The target is GTP pyrophosphokinase from Pseudomonadota, possibly just one domain of it. The site is mostly helical and rich in hydrophobic side chains, with loops at its edges.

Target sequence: MNLQRAIEIALEAHKGALDKGGNPYILHPLRLMLQMDSEEEMIVAILHDVVEDSEKWSFDKLHKEGFSKKIINSLRSVTKENENEDYEKFIDRSVKDKIGRKVKIADISDNLDISRLKEVTDKDILRINKYKKALEKLKL

The binder is a 113-residue nanobody, numbered sequentially rather than by an antibody scheme.

Starting sequence: DVQLVESGGGLVQPGGSLRLSCAASESISGIIVLAWYRQGPGEQRELVAVIFLSDTAFYADSVKGRFTISRDNAKNMVYLLMSNLRPEDTAVYYCNRNSRAPWGQGTQVTVSS

Folding the sequences together gives this model.
């Protein structure tokens, strides 16, 4: 288990990607990682979007890299199982994993920071309202 | 709790250089991640640079190629070497181990002619 390797994977997986404000996407998982207290939490934070955002990486491939079952399970708890998974059910799964809950709170809080957006659209407002509701559930 | 104290800020001209220091109250040899942040007038605090225990470093695009973060575990110090400074680098600079830990007072960097 190795935080440096997790960061390398995240850098590769998010290479060239930009957030909605035009900043390198990798800065998002880095900010989340910097809110964590343990190496395991940091690894889950930095990798939280890798399986969802990269065709190159899977949970099986992360397992082959040597990441523990605990880390893989926590990553599953913050990754949608499929495109059709209900968002509320997804949040319910995140709540049940101690590391996943902490990472998901930080993730949603970071996504709510509209100061990094160049322009706030109607789609952004809908997403913000969804995130605020999810955050309330995660903090209970 | 490790306390981190920033110093080394000041007034510099555009194109100038400055080295910021971050002194830790305890050993940093067990601290996996240390970072510099900055907050400009009326802006949110933003991540500038990150350094890992391995000395691997990452930078915000706005400072990449101009700033260098380093750590000296023996002296319990983290540094930010800033070169080719621009007016937009004007900010209070902060060092921290994570964004949930208490923030220090920071050190003011002002870049103006």
């Amino acid at each position: 288990m190795n935080l440096q390797r997790a960061i390398e994977i995240a850098l590769e997986a998010h290479k060239g990607a930009l957030d909605k404000g035009g900043n390198p996407y990798i800065l998002h998982p880095l900010r989340l990682m910097l809110q964590m207290d343990s190496e395991e939490e940091m690894i889950v934070a930095i990798l939280h979007d890798v399986v969802e955002d990269s065709e190159k990486w899977s949970f099986d491939k992360l397992h082959k890299e040597g990441f523990s079952k605990k880390i893989i399970n926590s990553l599953r708890s913050v990754t949608k199982e499929n495109e059709n998974e209900d968002y509320e059910k997804f949040i319910d799964r995140s709540v049940k994993d101690k590391i996943g809950r902490k990472v998901k709170i930080a993730d949603i809080s970071d996504n709510l920071d509209i100061s990094r957006l160049k322009e706030v659209t109607d789609k952004d407002i809908l997403r913000i309202n969804k995130y605020k509701k999810a955050l309330e559930k995660l903090k209970l | 709790d490790v306390q981190l104290v920033e110093s080394g800020g000041g007034l510099v001209q555009p194109g100038g250089s400055l080295r910021l220091s971050c002194a830790a109250s305890e050993s940093i040899s067990g601290i996996i991640v240390l970072a510099w942040y900055r907050q400009g007038p009326g802006e949110q605090r933003e991540l500038v640079a990150v350094i890992f225990l391995s000395d691997t470093a990452f930078y915000a695009d706005s400072v990449k190629g101009r700033f260098t973060i380093s750590r000296d575990n023996a002296k319990n110090m983290v540094y930010l070497l800033m070169s080719n400074l621009r007016p937009e680098d004007t900010a209070v600079y902060y060092c921290n181990r994570n964004s949930r830990a208490p923030w220090g007072q920071g050190t003011q960097v002002t870049v103006s002619s």

All structures and effects of sequence changes here are inferred from computer predictions, not measured. Each step makes two replacements in the baseline, the best binder so far. The first baseline has no reliable binding pose.

## Step 1: S99V/R100N

Q: Is S99V/R100N predicted to gain or lose affinity?

A: It gains, and becomes the baseline. CDR3 now has a defined position: Val99 rests against target Leu34 and Gln35 and forms a backbone-to-backbone hydrogen bond with Leu34. Asn100 hydrogen-bonds to the target's Gln35 backbone and to Asp37, which it also lies against. A nonpolar side chain followed by a short amide seems to suit this helix end, though neither earns the credit alone.

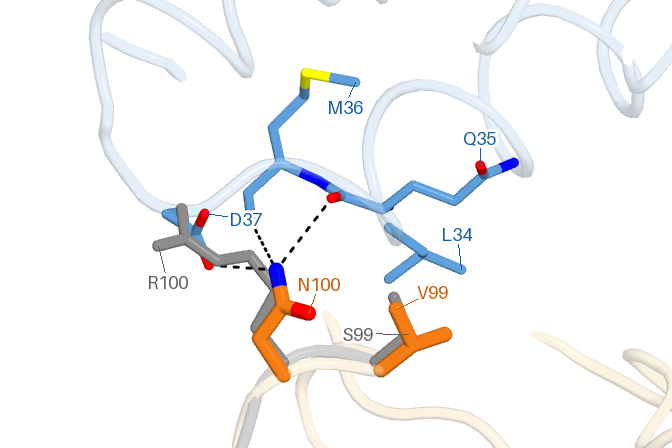
S99V/R100N near target Leu34, Gln35 and Asp37, with the old binder overlaid on the new pose (old side chains gray, new orange, target blue). Dashes in these pictures mark polar contacts in a single prediction; the discussion ignores those that don't recur across predictions.

## Step 2: I32M/V99P

Q: What affinity change is expected for I32M/V99P?

A: A large decrease, with no reliable pose. In the baseline, CDR1's Ile32 meets target Leu3. Proline at 99 lacks a backbone NH and restricts the loop, which may disrupt the hydrogen bond to target Leu34.

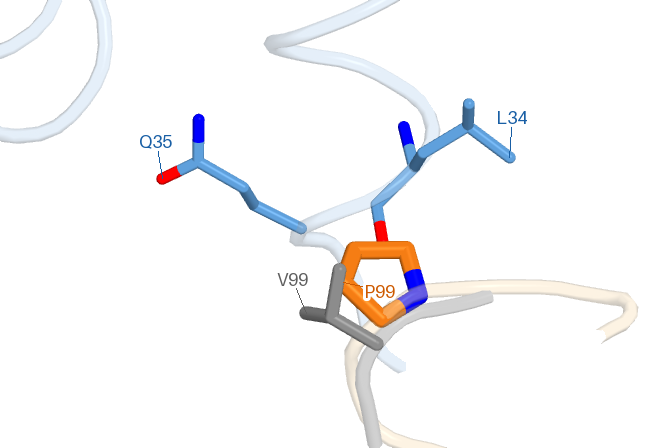
V99P overlaid on the baseline pose, near target Leu34 and Gln35.

## Step 3: A35P/F58W

Q: Would A35P/F58W hurt the binder's modelled grip?

A: Yes, badly, and docking becomes uncertain. Binder Ala35 only grazes target Leu34, while CDR2's Phe58 lies on target Leu11, Ile26 and Leu30. Tryptophan may be too bulky there, or proline may distort the binder's strand.

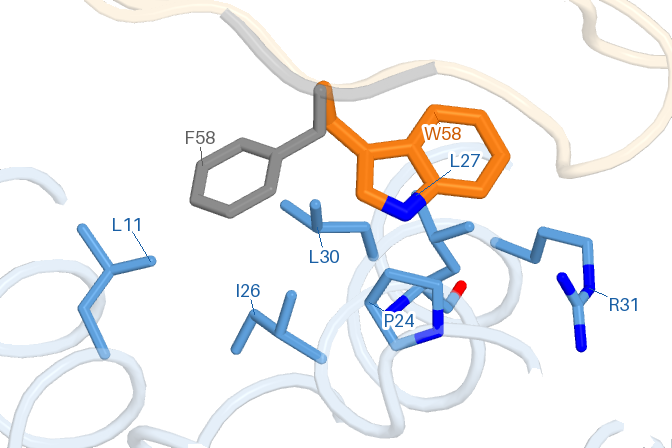
F58W overlaid on the baseline pose, near target Leu11, Ile26 and Leu30.

## Step 4: V50Y/R97H

Q: Does predicted affinity rise or fall with V50Y/R97H?

A: It falls sharply, leaving no dependable pose. Binder Val50 and Arg97 only brush target Leu34, so lost contacts explain little. Tyrosine may simply need more room than valine leaves.

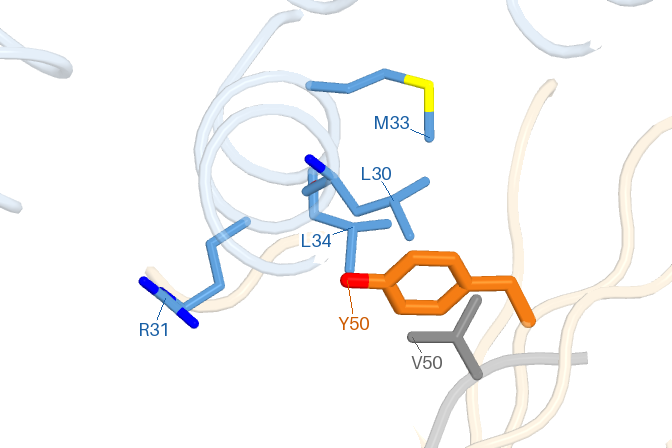
V50Y near target Leu30, Met33 and Leu34.

## Step 5: N98V/N100K

Q: How is affinity expected to change with N98V/N100K?

A: It drops steeply, and the pose is unresolved. The baseline's Asn98 sits against target Leu34 and Met42. Lysine at 100 could pair with target Asp37, but probably cannot copy asparagine's short-range hydrogen bonds.

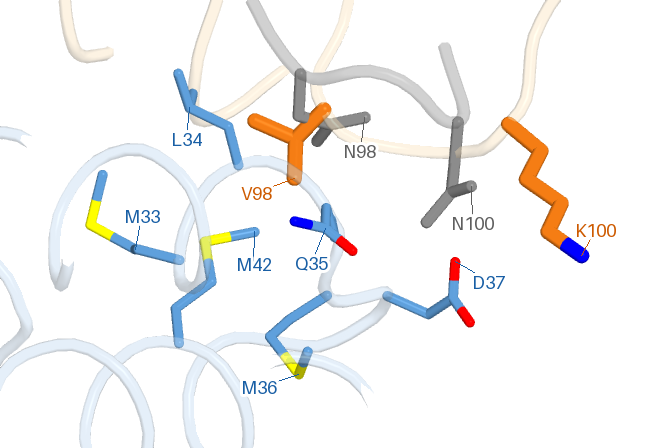
N98V/N100K near target Leu34, Gln35, Asp37 and Met42.

## Step 6: Y59F/N100Y

Q: Would Y59F/N100Y weaken predicted binding?

A: Yes, greatly, with no credible pose. Binder Tyr59 hardly reaches target Leu27 and loses only a hydroxyl. The likelier cause is a large ring displacing the hydrogen-bonding amide at 100.

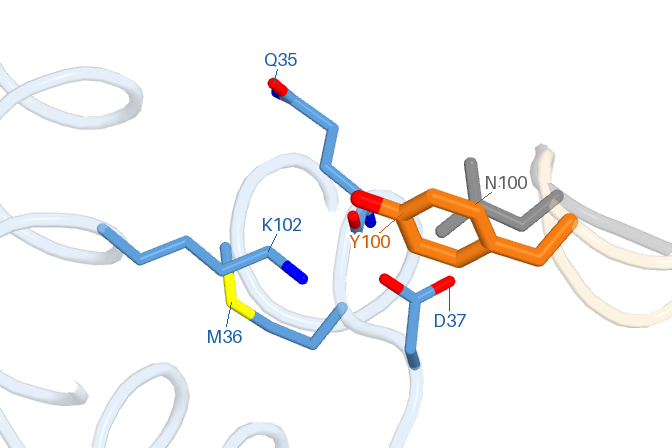
N100Y overlaid on the baseline pose, near target Gln35 and Asp37.

## Step 7: L53H/R97N

Q: Does L53H/R97N gain or lose modelled affinity?

A: Neither, so the baseline stays. Leu53 only skims target Gln4, whereas polar His53 leans on it and forms a hydrogen bond. Position 97 still just brushes target Leu34. Binder Phe58, Asn98 and Asn100 lose packing against target Leu30, Leu34 and Asp37 respectively, perhaps cancelling the gain.

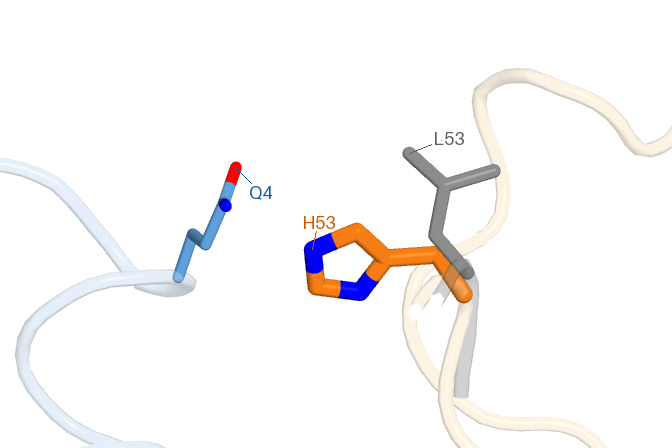
L53H near target Gln4.

## Step 8: I32F/N100P

Q: What is the expected affinity change for I32F/N100P?

A: A large decrease, without a settled pose. Phenylalanine changes the shape offered to target Leu3, and proline's side chain cannot supply Asn100's hydrogen bonds, plausibly the greater loss.

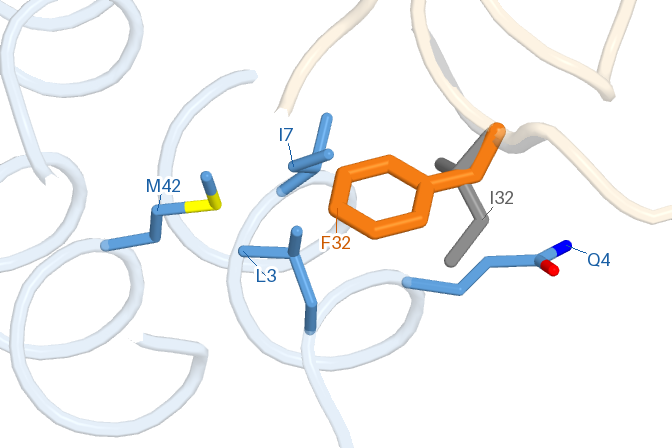
I32F overlaid on the baseline pose, near target Leu3, Gln4 and Ile7.

## Step 9: N98T/N100F

Q: Would N98T/N100F loosen the predicted grip?

A: Yes, severely, and no pose is trustworthy. Threonine adds branching beside target Leu34 and Met42, while phenylalanine offers target Asp37 no hydrogen-bonding group. Either could be responsible.

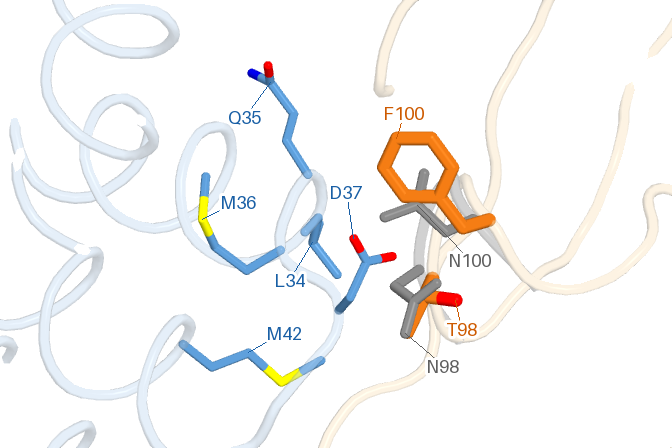
N98T/N100F overlaid on the baseline pose, near target Leu34, Asp37 and Met42.

## Step 10: V50L/N100R

Q: Is V50L/N100R predicted to gain or lose affinity?

A: It loses heavily, with no clear pose. Leucine enlarges position 50 beside target Leu34, and arginine restores the starting residue at 100. Any attraction to target Asp37 seems insufficient in this pairing.

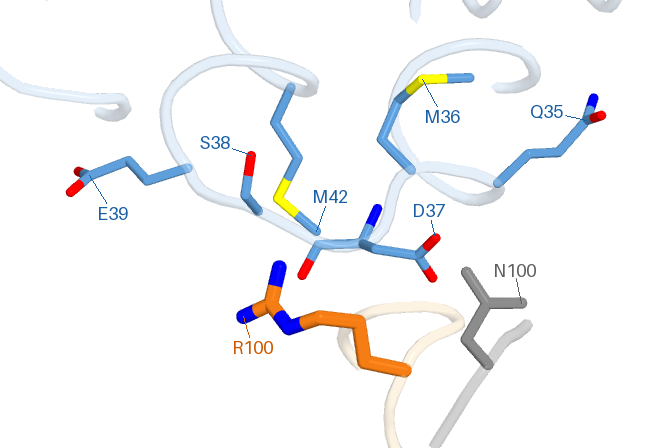
N100R near target Gln35, Asp37 and Glu39.

## Step 11: F52W/N100K

Q: What affinity change is expected for F52W/N100K?

A: A steep decrease, and the binder cannot be placed reliably. CDR2's Phe52 rests on target Ile7 and Leu30, where tryptophan may not fit. Lysine at 100 again clouds the cause.

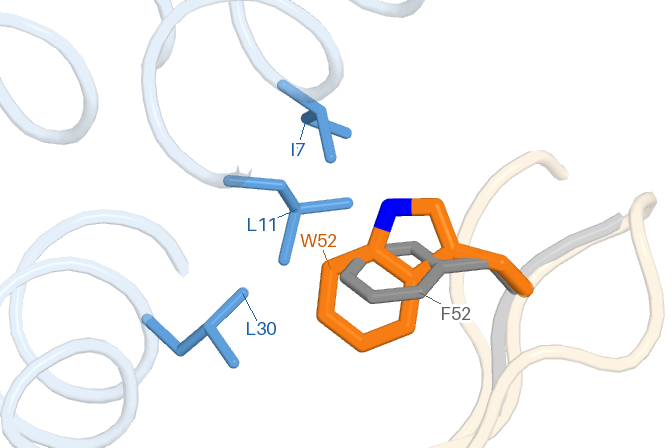
F52W overlaid on the baseline pose, near target Ile7, Leu11 and Leu30.

## Step 12: I32L/F52Y

Q: Would I32L/F52Y hurt modelled binding?

A: Yes, greatly, leaving the pose uncertain. Leucine shifts the branch point facing target Leu3. Tyrosine brings a hydroxyl toward target Ile7 and Leu30, whose side chains cannot hydrogen-bond with it.

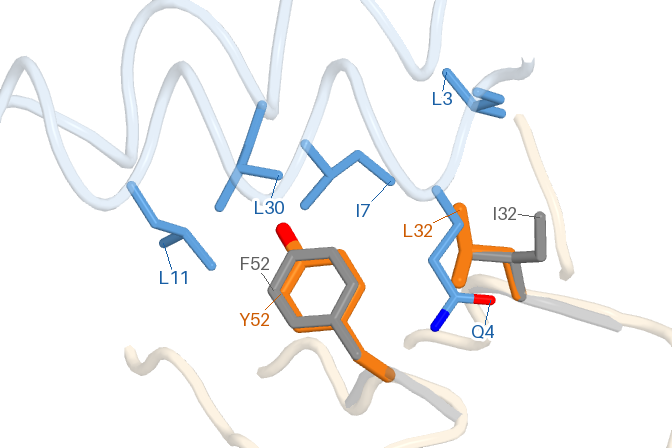
I32L/F52Y overlaid on the baseline pose, near target Leu3, Ile7 and Leu30.

## Step 13: I32Y/F52I

Q: Does predicted affinity rise or fall with I32Y/F52I?

A: It stays about level, and the baseline is kept. Tyr32 preserves the contact with target Leu3, so a ring can fit there. The smaller, nonpolar Ile52 keeps target Ile7 but gives up Leu30. Binder Asn100 also stops packing against target Asp37.

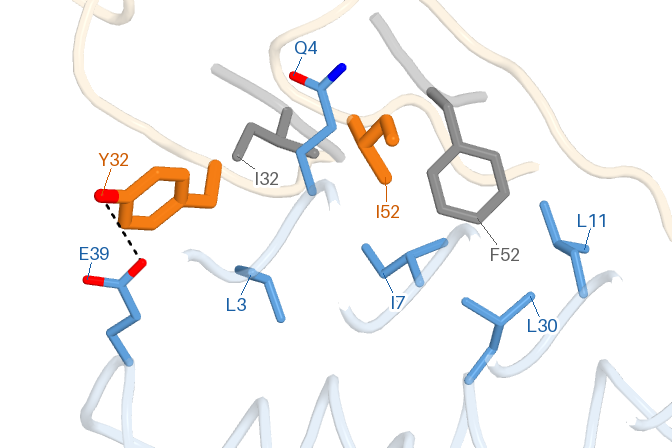
I32Y/F52I near target Leu3, Ile7 and Leu30.

## Step 14: F52Y/N100D

Q: How is affinity expected to change with F52Y/N100D?

A: It falls sharply, with no dependable pose. Tyrosine again adds polarity beside target Ile7 and Leu30. Aspartate at 100 loses the amide's hydrogen-bond donor and probably repels target Asp37.

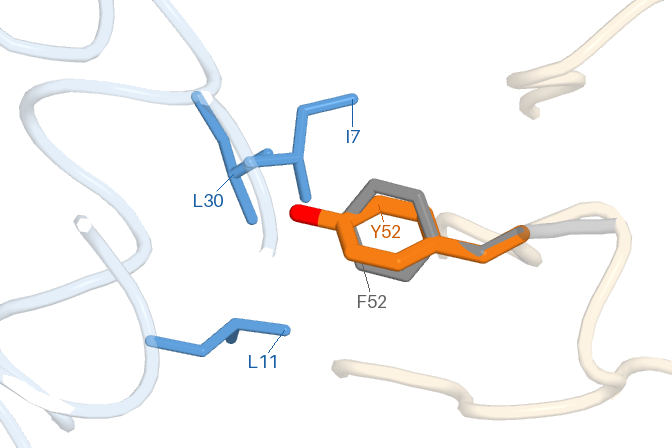
F52Y overlaid on the baseline pose, near target Ile7, Leu11 and Leu30.

## Step 15: D55G/F58V

Q: Would D55G/F58V hurt the predicted grip?

A: No, it improves it greatly and becomes the baseline. Val58 keeps target Ile26 and Leu30, gains Leu27 and releases Leu11, which binder Phe52 now reaches. Binder Asn100 loses its packing on target Asp37 but keeps both hydrogen bonds.

The smaller valine may let CDR2 settle better onto the hydrophobic patch. Position 55 makes no lasting target contact before or after, yet glycine could help by relaxing the loop, so the credit cannot be divided.

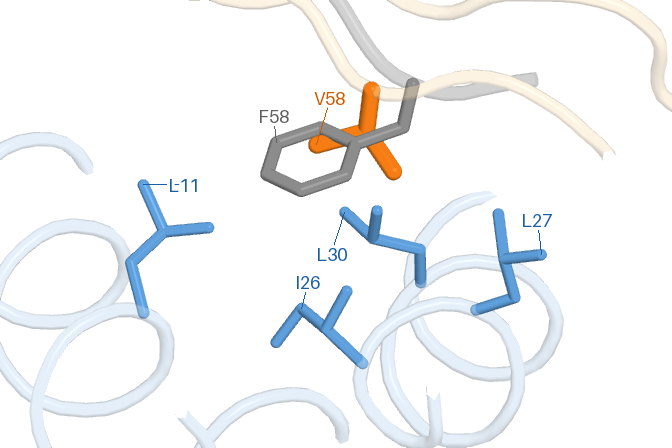
F58V near target Leu11, Ile26, Leu27 and Leu30.

## Step 16: L53S/V99I

Q: Does L53S/V99I gain or lose modelled affinity?

A: It loses a great deal. Ser53, like leucine, only grazes target Gln4. Ile99 keeps the backbone hydrogen bond and the contact with target Gln35, but no longer packs against Leu34. That may matter, though such small changes hardly explain the size of the drop.

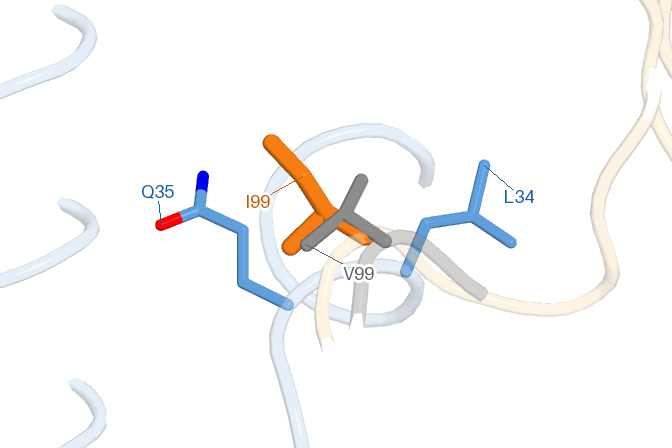
V99I near target Leu34 and Gln35.

## Step 17: V50M/Y59L

Q: What is the expected affinity change for V50M/Y59L?

A: A large decrease, with no reliable pose. Binder Val50 lightly touches target Leu30 and Leu34, as Tyr59 does target Pro24 and Leu27. All three larger residues tried at 50 accompany steep losses, suggesting limited space, although none is tested alone.

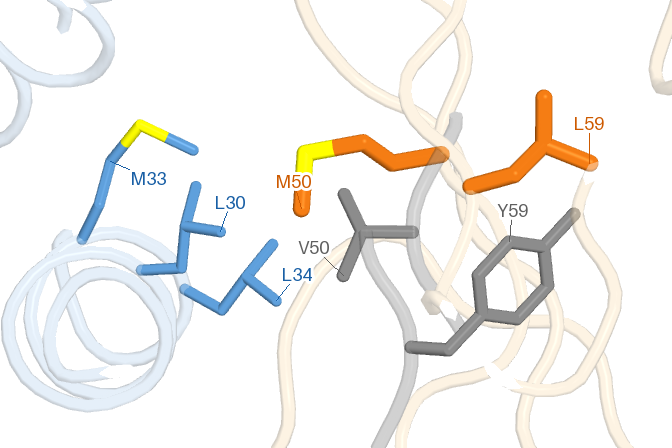
V50M/Y59L, with target Leu30, Met33 and Leu34.

## Step 18: V99E/N100R

Q: Would V99E/N100R weaken predicted binding?

A: No, it holds roughly steady, and the baseline stays. Glu99 keeps the backbone hydrogen bond and packing with target Leu34, but lets go of Gln35. Arg100 trades asparagine's hydrogen bonds for packing on target Gln35 and Asp37 and a salt bridge to Asp37. Unlike in step 10, arginine is tolerated, perhaps because of its different partner or the improved CDR2.

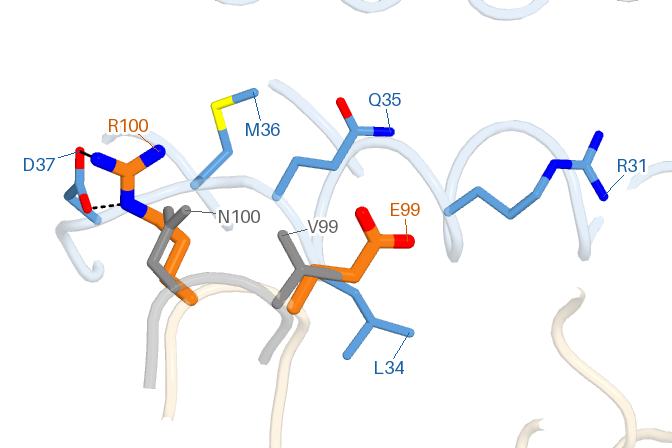
V99E/N100R near target Leu34, Gln35 and Asp37.

## The resulting design

The best design overall comes from step 15 and carries D55G/F58V/S99V/R100N. It is predicted to bind far better than the start, with moderate confidence in its interface.

Final sequence: DVQLVESGGGLVQPGGSLRLSCAASESISGIIVLAWYRQGPGEQRELVAVIFLSGTAVYADSVKGRFTISRDNAKNMVYLLMSNLRPEDTAVYYCNRNVNAPWGQGTQVTVSS

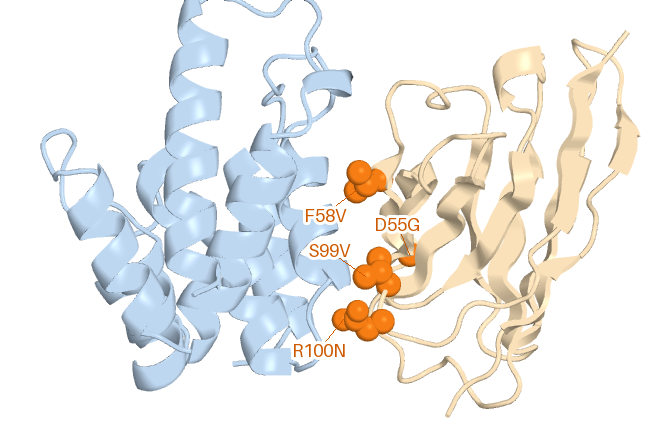
The whole final complex, with the target pale blue, the binder pale orange and side chains that differ from the start as orange spheres.

## What this target wants

The predictions favor nonpolar CDR2 side chains on the target's hydrophobic helices: binder Phe52 over Ile7, Leu11 and Leu30, and a compact Val58, paired with Gly55, over Ile26, Leu27 and Leu30. Isoleucine at 52 is tolerated alongside Tyr32.

In CDR3, they favor Asn98 and Val99 against target Leu34, with a backbone hydrogen bond from 99. Position 100 suits a polar partner for target Asp37: asparagine, or arginine alongside Glu99 in the later baseline. Around this core, binder Ile32 meets target Leu3 and Gln4, Val33 meets Met33, and framework Leu47 and Asp61 meet Leu34 and Asn23 respectively.

The predictions argue against enlarging position 50, tryptophan at 52 or 58, tyrosine at 52, proline at 35, 99 or 100, and aromatic residues, lysine or aspartate at 100. Because every replacement is tested in a pair, each of these warnings remains an inference.